Changing a nanobody's binding loops against a DUF6881 domain-containing protein

The target is a DUF6881 domain-containing protein from Actinoplanes xinjiangensis.

Target sequence: MSKVNRFERSVANIVEHWRLLWHNDDPDCPVEAFYELGDDGYETRKVHIFRDGRHDYADETRWTEDTELGDQRVEEEDKESTPELEMMRVSSEQFNTAWCRAREWSQ

Starting nanobody, with residues numbered sequentially along each chain: QVQLQESGGGLVQAGGSLRLSCAVSGIIRGFFPMYWYRQAPGKQRELVAIISHKGRTNYADSAKGRFTISRDNTKNTVYLQMDNLKPEDTAVYYCNAFNLIYHYWGQGTQVTVSS

Structure prediction before any mutation:
């Protein structure tokens, strides 16, 4: 079942890009991600980067078994780093580099 | 929207067993490692068990050998089988899903172990 709230959100202006590093020992989880937020606080694009270097991505119209946009607003406390999860604001250019790489990965 | 609902808690005598369930409503695609945490009165919330989206498990030392986390993706449910329960296991048990950015929490289910 599609998540109605994600598909019914109004068009948002793009306002933020984030990079995160997840320090974990799980071979099944990503180790790095990039995400793009609209001004309503919802994700509009996302890249996951896995331990073997695989890039995967999602947007509002496509997703994979490994990567899908979240369905909750990203709040300020969600952007705080922890010892296991480094959060870094990045430029749109840095995000787009990762995005384009992910788009090419499945070629 | 993803929501988590725990069930299966209750009162049990020491040495007994309980099976907790965490029903996940909504469709979860992507990696969503699932966690069981517990919090006893006056104590900090502590991790009990982890199961990855591909089924790999890890346990806190207090749970090893007595507790088993599992998942059934056809029922969209995560379980915590708790055997040989001790009074020290008395707590509210929470399931948690993490999608790298935010945590989804259930409301918790009370487990009480009497001697």
């Amino acid at each position: 079942m599609s998540k109605v709230n994600r598909f019914e959100r109004s068009v948002a202006n793009i306002v933020e890009h984030w990079r995160l590093l997840w320090h974990n020992d799980d071979p099944d989880c990503p180790v790095e991600a990039f995400y793009e937020l609209g001004d309503d606080g919802y994700e509009t694009r996302k890249v996951h980067i896995f331990r073997d270097g695989r890039h995967d991505y999602a947007d509002e119209t496509r997703w994979t078994e490994d990567t899908e946009l979240g369905d909750q607003r990203v709040e300020e406390e969600d952007k705080e780093s922890t010892p296991e999860l480094e959060m870094m604001r990045v430029s749109s250019e840095q995000f787009n580099t990762a995005w384009c790489r992910a788009r090419e990965w499945s070629q | 929207q993803v929501q988590l609902q725990e069930s299966g808690g209750g009162l049990v005598q020491a040495g007994g067993s309980l099976r907790l369930s965490c029903a996940v409503s909504g469709i979860i695609r992507g990696f969503f490692p699932m966690y069981w945490y517990r919090q006893a009165p006056g104590k900090q919330r502590e991790l009990v068990a982890i199961i990855s989206h591909k089924g790999r498990t890890n346990y806190a030392d207090s749970a090893k050998g007595r507790f088993t986390i599992s998942r059934d993706n056809t029922k969209n449910t995560v379980y915590l089988q708790m055997d040989n329960l001790k009074p020290e296991d008395t707590a509210v048990y929470y399931c948690n899903a993490f999608n790298l950015i935010y945590h989804y929490w259930g409301q918790g289910t009370q487990v009480t172990v009497s001697s």

Every structure and every effect described here is computed, inferred from how a structure prediction model rates the interface, and none is measured.

Trial 1 takes the starting nanobody as the incumbent and makes the substitutions S52G, R56T and Y104F; predicted affinity decreases, so the incumbent stays. In the incumbent, Ser52 and Arg56 sit in CDR2, where Ser52 hydrogen-bonds to target Asp28 and Arg56 forms a salt bridge with target Asp26 and packs against Pro27. Tyr104, in CDR3, hydrogen-bonds to target Asp71 and packs on Gln72. The model gives no trustworthy pose for the variant, so its new contacts are unknown. A likely reason for the loss is that all three substitutions remove polar or charged groups that face acidic target residues.

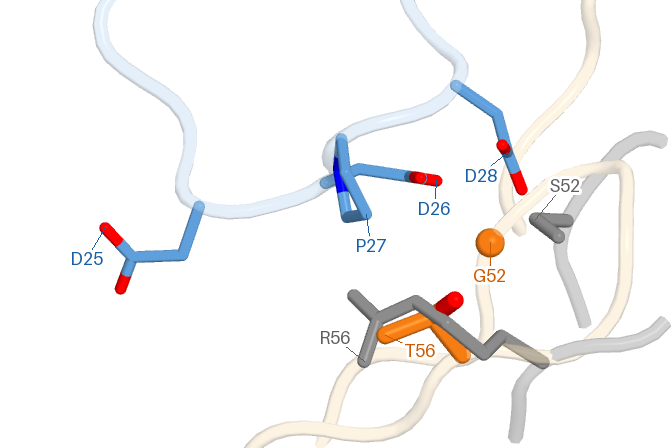
Close-up of binder substitutions S52G and R56T near target Asp25, Asp26, Pro27 and Asp28, with the old side chains gray, the new ones orange and the target residues blue. Dashes in these pictures mark polar contacts in a single prediction; the text follows the consensus of the predictions, so the two can differ.

Trial 2 introduces R29I, F31D and Y35F in CDR1, and the variant ranks far worse than the incumbent, which is kept. Binder Arg29 pairs with target Glu68 and packs on Trp63. Phe31 packs on Trp22, Cys29, Pro30 and His48, while its backbone hydrogen-bonds to Asp66. Tyr35 has only slight contact with Trp22. The variant's own pose is too uncertain to read. Charge probably matters here: R29I removes a positive charge beside Glu68, and F31D puts a negative one near Asp66.

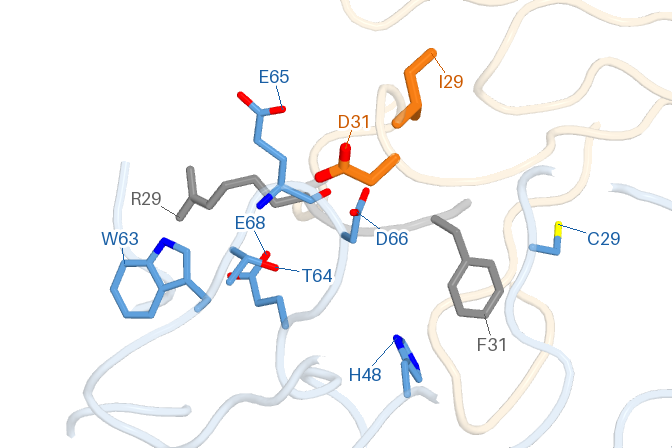
Close-up of binder substitutions R29I and F31D, laid onto the earlier design's pose, near target Cys29, His48, Trp63, Thr64, Glu65, Asp66 and Glu68.

Trial 3 combines two CDR3 substitutions, L100K and Y102Q, which together are predicted to be very harmful; the incumbent remains. Leu100 packs on target Leu20, Trp22 and Pro30. Tyr102 packs on Gly70, Gln72 and Val74, and its side chain hydrogen-bonds to the backbone of Asp71 and Gln72. No dependable pose shows what replaces these contacts. Putting charged lysine among largely nonpolar neighbors is a plausible cause, though the separate effect of Y102Q is unknown.

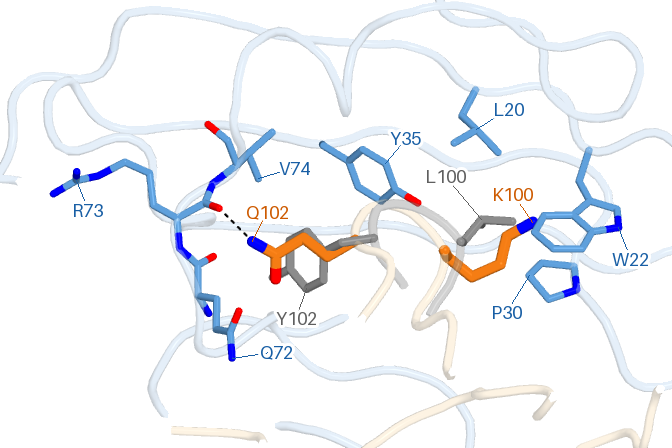
Close-up of binder substitutions L100K and Y102Q near target Leu20, Trp22, Pro30, Tyr35, Gln72, Arg73 and Val74.

Trial 4 carries H53R in CDR2 with L100W and I101Y in CDR3, and predicted binding is far weaker. The incumbent is unchanged. His53 lies near target Asp28 and Asp66 with little contact. Leu100 fills its place against Leu20, Trp22 and Pro30, and Ile101 packs on Tyr35, Glu43 and Val74. The variant cannot be placed reliably, but the two neighboring CDR3 side chains both become much bulkier, so crowding is a reasonable guess. Any effect of the added positive charge at position 53 is hidden.

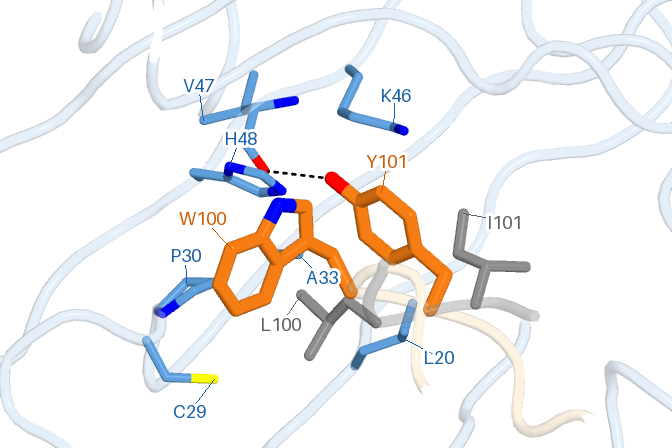
Close-up of binder substitutions L100W and I101Y near target Leu20, Cys29, Pro30, Ala33, Lys46, Val47 and His48.

Trial 5 tests F98L and N99W, side by side in CDR3, and the pair is predicted to destabilize the complex strongly. The incumbent therefore carries on. Phe98 packs on target Trp22, while Asn99 has only marginal contact with Lys46 and Gly70. The model offers no firm pose for the variant. F98L gives up an aromatic ring beside Trp22, and N99W swaps a small polar side chain for a large aromatic one; either could contribute, and the trial does not separate them.

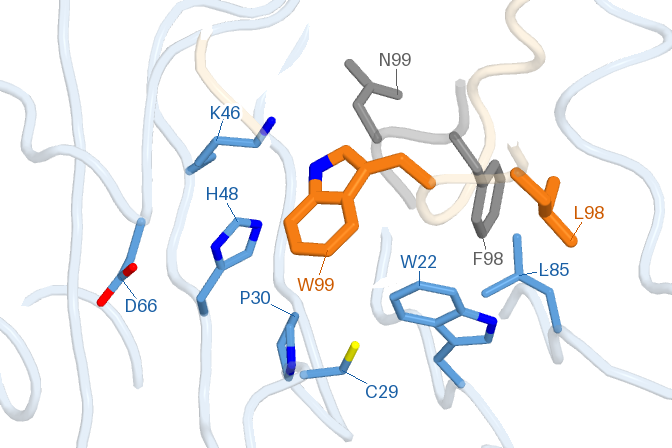
Close-up of binder substitutions F98L and N99W near target Trp22, Cys29, Pro30, Lys46, His48, Asp66 and Leu85.

Trial 6 brings together G30S and F31E in CDR1 and L100P in CDR3; the result ranks far worse, and the incumbent is retained. Gly30 forms a backbone-to-backbone hydrogen bond with target Glu65. Phe31 and Leu100 both pack on Trp22 and Pro30, with Phe31 also reaching Cys29 and His48. Where the new residues settle is unclear. The likeliest problem is F31E, which replaces a nonpolar ring with a negative charge close to Asp66, but the other two substitutions are not cleared or blamed.

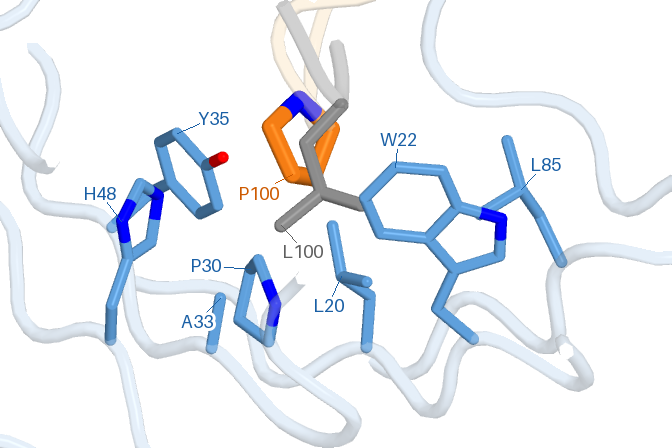
Close-up of binder substitution L100P near target Leu20, Trp22, Pro30, Ala33, Tyr35, His48 and Leu85.

Trial 7 changes three CDR3 residues with F98I, I101Q and Y102I, and predicted affinity decreases by a large margin. The incumbent holds. Before the change, Phe98 packs on target Trp22, Ile101 on Tyr35, Glu43 and Val74, and Tyr102 makes its hydrogen bonds to the backbone of Asp71 and Gln72. The variant's contacts cannot be trusted. One probable factor is that isoleucine at 102 has no polar group with which to keep those hydrogen bonds.

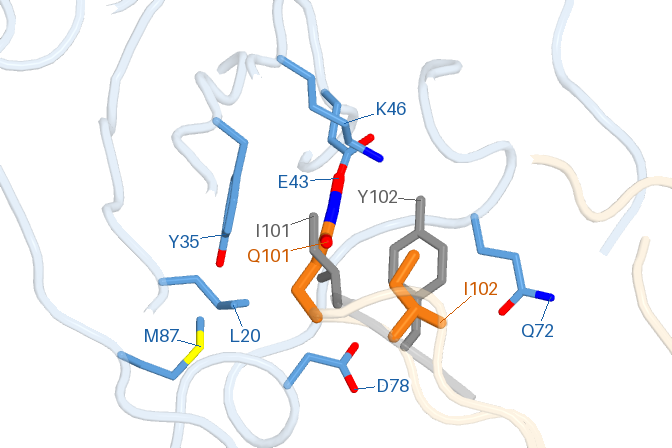
Close-up of binder substitutions I101Q and Y102I near target Leu20, Tyr35, Glu43, Lys46, Gln72, Asp78 and Met87.

Trial 8 makes R56K in CDR2 along with N99Q and Y104N in CDR3. Predicted binding is weaker, and the incumbent stays in place. Arg56 is the partner of target Asp26, Asn99 sits lightly near Lys46 and Gly70, and Tyr104 hydrogen-bonds to Asp71 while packing on Gln72. With no reliable pose, the new contacts are unknown. R56K keeps the positive charge, so loss of charge cannot explain this result; the loss of the Tyr104 ring may be part of it.

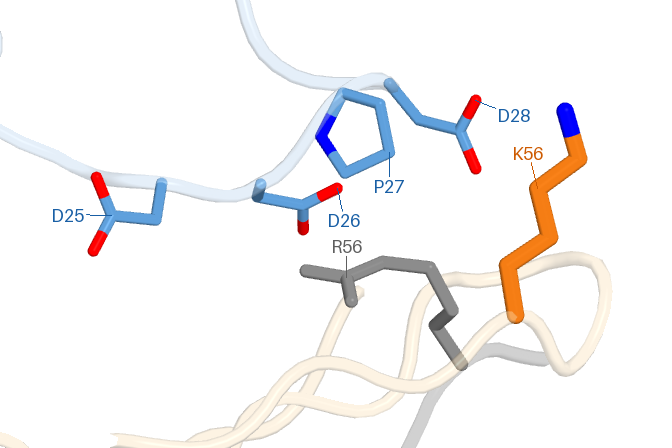
Close-up of binder substitution R56K near target Asp25, Asp26, Pro27 and Asp28.

Trial 9 pairs I28L and F31L in CDR1 with F98H in CDR3, and the combination is predicted to be harmful, leaving the incumbent as it was. Ile28 is at the edge of the interface near target Glu68. Phe31 and Phe98 both pack on Trp22. The variant's arrangement is again unresolved. Leucine lacks the ring of Phe31, and histidine is more polar than Phe98, so poorer packing around Trp22 is a sensible inference, without showing which substitution costs more.

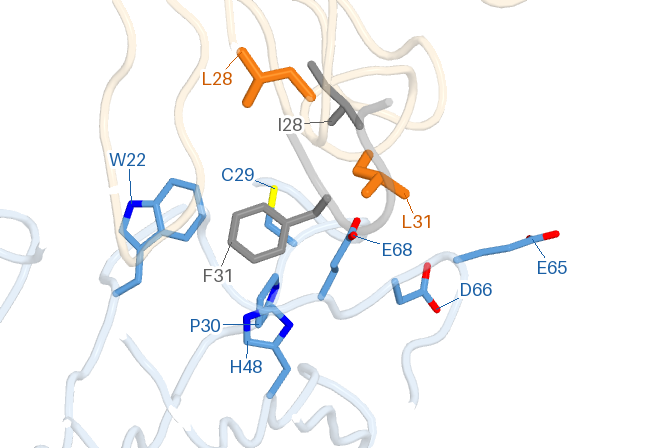
Close-up of binder substitutions I28L and F31L, laid onto the earlier design's pose, near target Trp22, Cys29, Pro30, His48, Glu65, Asp66 and Glu68.

Trial 10 makes I27P and P33V in CDR1 and S52F in CDR2, and predicted binding is stronger; this variant becomes the incumbent. Pro27 now packs on target Asp71, where Ile27 had no steady contact. Val33 packs on Trp22, which Pro33 only grazed. Phe52 gives up the serine's hydrogen bond to Asp28 but packs on Asp26 and Cys29. Unchanged Phe32 also gains packing on Trp22, Cys29 and Pro30. Added nonpolar contact probably helps, although the three substitutions cannot be ranked against each other.

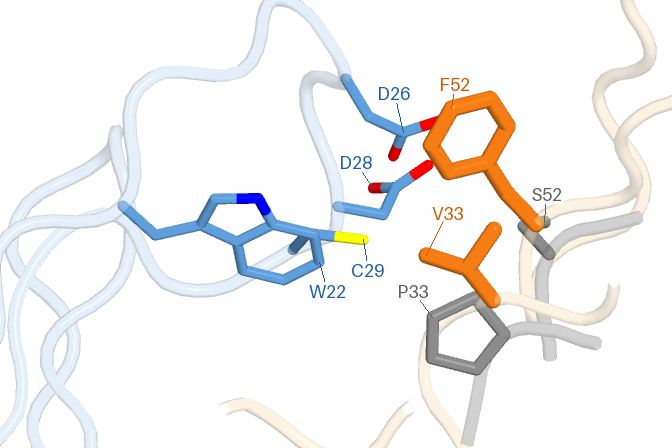
Close-up of binder substitutions P33V and S52F near target Trp22, Asp26, Asp28 and Cys29.

Trial 11 places I28T in CDR1 and I101P and Y102R in CDR3 on the new incumbent; it ranks better and takes over. Thr28 loses the contacts Ile28 had with target Glu68, Gly70 and Asp71. Pro101 keeps packing on Tyr35 and Val74 but not on Asp78. Arg102 exchanges the tyrosine's contacts with Glu43, Gly70 and Val74 for a salt bridge with Asp78 and side-chain hydrogen bonds to Gln72 and the backbone of Arg73. The opposite charges of Arg102 and Asp78 offer a likely reason, though the substitutions are untested singly.

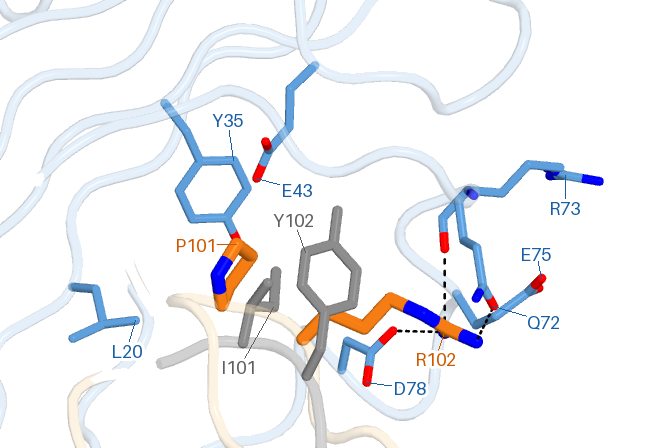
Close-up of binder substitutions I101P and Y102R near target Leu20, Tyr35, Glu43, Gln72, Arg73, Glu75 and Asp78.

Trial 12 tries P27I and F32Y in CDR1 together with R102Y in CDR3, and the complex is predicted to be much less stable, so the incumbent is kept. Ile27 stays marginal, near target Glu68. Tyr32 retains most of the packing of Phe32, loses Phe50, and gains side-chain hydrogen bonds to His48 and the backbone of Asp66. Tyr102 recovers packing on Glu43, Gly70 and Val74 but cannot pair with Asp78. That missing salt bridge is a plausible main cost, even though Tyr32 gains hydrogen bonds.

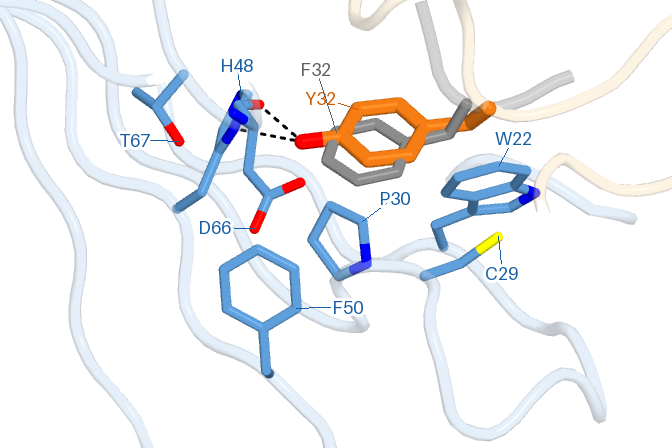
Close-up of binder substitution F32Y near target Trp22, Cys29, Pro30, His48, Phe50, Asp66 and Thr67.

Trial 13 combines R29E and F32M in CDR1 with L100F in CDR3, and it ranks far worse than the incumbent, which goes forward unchanged. Arg29 packs on target Trp63, Glu65 and Glu68 and forms a salt bridge with Glu68. Phe32 packs on a broad surface that includes Trp22 and Phe50, while Leu100 packs on Leu20, Trp22 and Pro30. The variant has no dependable pose. R29E reverses the charge next to two glutamates, so repulsion is a likely contributor.

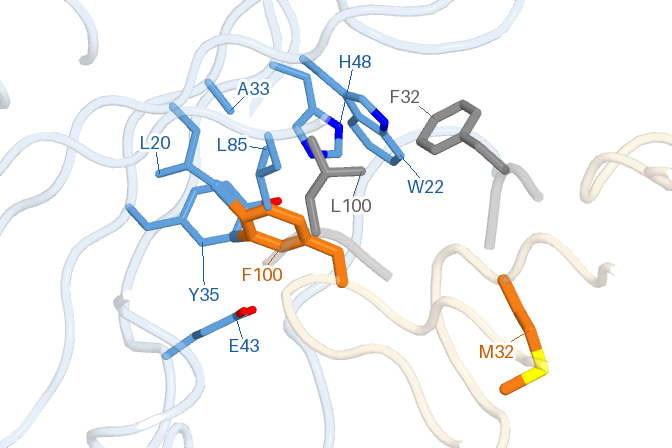
Close-up of binder substitutions F32M and L100F near target Leu20, Trp22, Ala33, Tyr35, Glu43, His48 and Leu85.

Trial 14 makes F52N in CDR2 and L100P in CDR3; predicted affinity increases, and this design becomes the incumbent. Asn52 hydrogen-bonds to target Asp26 and Asp28 and still packs on Asp26, though it leaves Cys29. Pro100 keeps its packing on Trp22 and its backbone hydrogen bond to Lys46 but loses Leu20 and Pro30. The polar asparagine suits the two aspartates, which may explain part of the gain. L100P also appears in trial 6, in other company and with the opposite result, so its effect seems to depend on context.

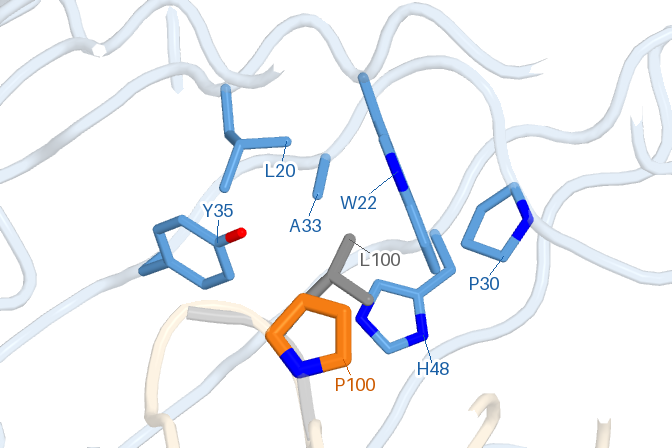
Close-up of binder substitution L100P near target Leu20, Trp22, Pro30, Ala33, Tyr35 and His48.

Trial 15 applies N52S in CDR2 with F98V and R102Y in CDR3, and predicted binding is far weaker; the incumbent stands. Ser52 keeps the hydrogen bond to target Asp28 but loses Asp26. Val98 still packs on Trp22 and Leu85, with a smaller side chain. Tyr102 packs on Glu43, Gly70, Gln72 and Val74, but the salt bridge with Asp78 is gone. Losing that charge pair is a reasonable explanation, with the other two substitutions possibly adding to it.

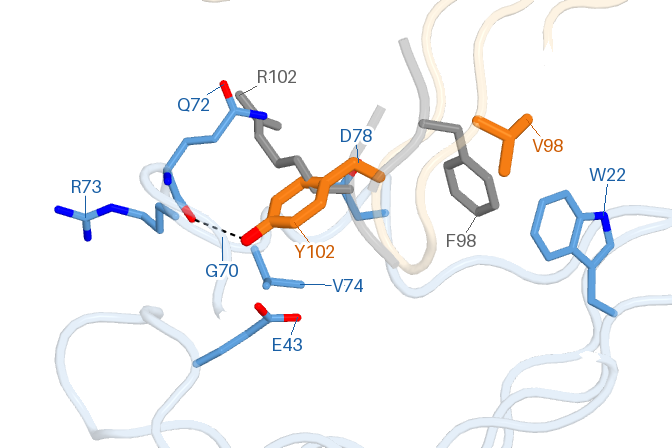
Close-up of binder substitutions F98V and R102Y near target Trp22, Glu43, Gly70, Gln72, Arg73, Val74 and Asp78.

Trial 16 uses G30H in CDR1 with P100V and Y104H in CDR3, and together they are predicted to be harmless: the ranking is about the same, and the incumbent is not replaced. His30 gains packing on target Glu65 and Asp66 and a backbone hydrogen bond to Glu68. Val100 keeps Trp22 and adds His48. His104 hydrogen-bonds to Gln72 but no longer to Asp71. Meanwhile, unchanged Arg29 loses its contacts with Trp63 and Glu68. The gains and losses may roughly cancel.

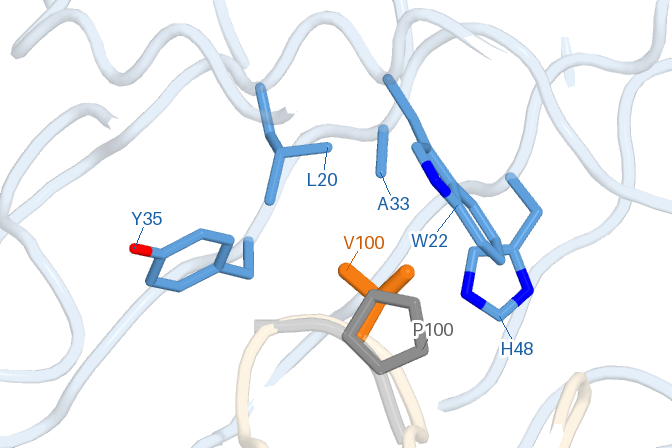
Close-up of binder substitution P100V near target Leu20, Trp22, Ala33, Tyr35 and His48.

Trial 17 changes CDR3 alone, with N99D, P100L and R102G, and the variant is predicted to be much worse, so the incumbent remains. Asp99 loses the hydrogen bonds Asn99 makes to target Lys46 and to the backbone of Glu68. Leu100 packs more widely, on Leu20, Trp22, Pro30, Ala33 and His48. Gly102 has no steady contact where Arg102 had its salt bridge and hydrogen bonds. The broader packing of Leu100 evidently does not make up for the other losses, of which the missing charge at 102 is probably important.

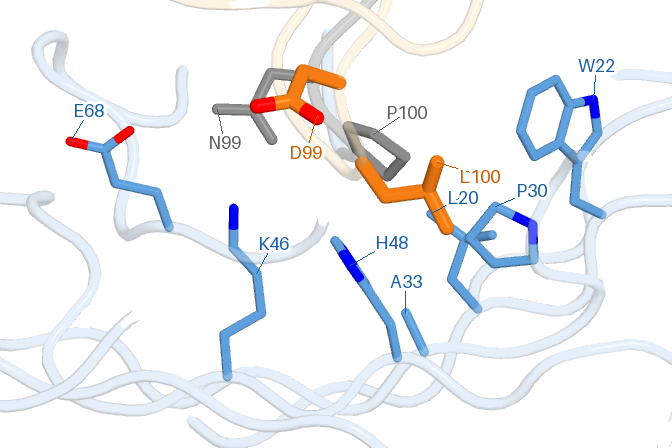
Close-up of binder substitutions N99D and P100L near target Leu20, Trp22, Pro30, Ala33, Lys46, His48 and Glu68.

Trial 18 makes G30S, F32L and V33A, all in CDR1, and predicted affinity is essentially unchanged; the incumbent is kept. Ser30 packs on target Glu65 and gains a backbone hydrogen bond to Glu68. Leu32 holds on to Trp22, Pro30 and Asp66 but loses Cys29, His48 and Phe50. Ala33 drops the contact with Trp22. The smaller side chains at 32 and 33 give up packing, and the new contacts around Ser30 may compensate.

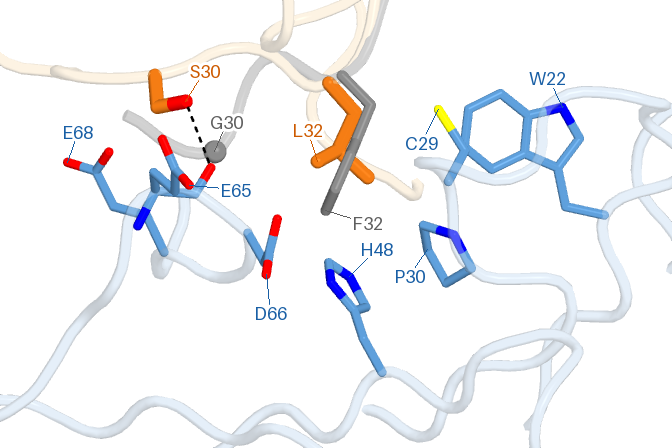
Close-up of binder substitutions G30S and F32L near target Trp22, Cys29, Pro30, His48, Glu65, Asp66 and Glu68.

Trial 19 pairs F32Y in CDR1 with R102Y in CDR3, and the variant ranks worse than the incumbent, which is retained. Tyr32 keeps most of its packing and hydrogen-bonds to target His48 and Thr67. Tyr102 again packs on Glu43, Gly70, Gln72 and Val74 without the salt bridge to Asp78, and unchanged Asn99 loses its hydrogen bonds to Lys46 and the backbone of Glu68. The lost charge pair is the likelier cause, but F32Y is not tested alone.

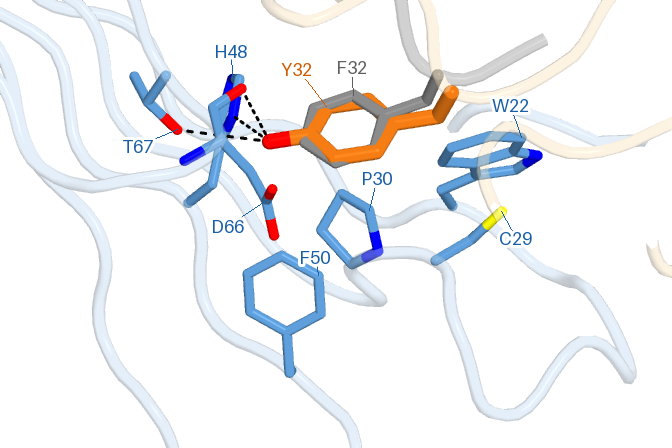
Close-up of binder substitution F32Y near target Trp22, Cys29, Pro30, His48, Phe50, Asp66 and Thr67.

The overall best is the design from trial 14, predicted to bind far better than the starting nanobody. It differs by I27P, I28T, P33V, S52N, L100P, I101P and Y102R.

Best design: QVQLQESGGGLVQAGGSLRLSCAVSGPTRGFFVMYWYRQAPGKQRELVAIINHKGRTNYADSAKGRFTISRDNTKNTVYLQMDNLKPEDTAVYYCNAFNPPRHYWGQGTQVTVSS

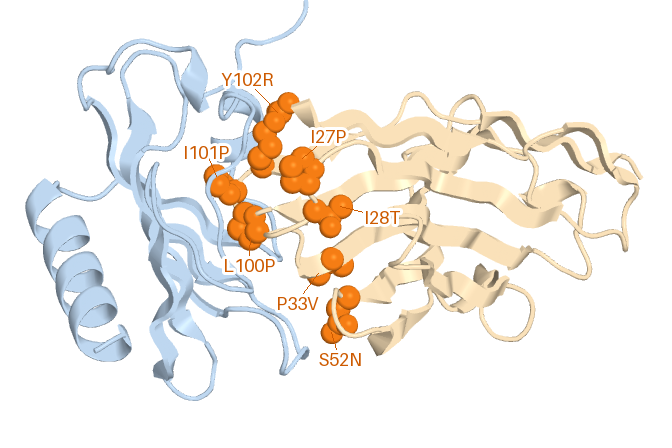
The whole final complex, with the target pale blue, the binder pale orange and the side chains that differ from the start shown as orange spheres.

This target presents a nonpolar patch around Trp22 and Pro30, bordered by many acidic residues. For the patch, the predictions favor an aromatic residue at binder position 98, since leucine, isoleucine, histidine and valine all appear only in weaker variants. Phe32 makes the widest contact, yet leucine there is tolerated alongside G30S and V33A. Position 100 seems to want a compact nonpolar residue: proline and valine fit the later design, while lysine, tryptophan and phenylalanine appear only in losing variants. Proline at 101 accompanies a gain, whereas tyrosine and glutamine there accompany losses.

For the acidic border, the clearest preference is a positive charge at position 102, facing Asp78; every variant that removes Arg102 is predicted to be worse, though never by that substitution alone. Asparagine at 52 suits Asp26 and Asp28, and Asn99 is best left alone, as all three replacements tried there accompany losses. Arg29 faces Glu68, but its value is less certain, because trial 16 loses those contacts at little predicted cost. Negative charge at 29 or 31 is best avoided, as is bulk at 99 or 100. Since nearly every lesson comes from combined substitutions, single changes would be the natural way to check them.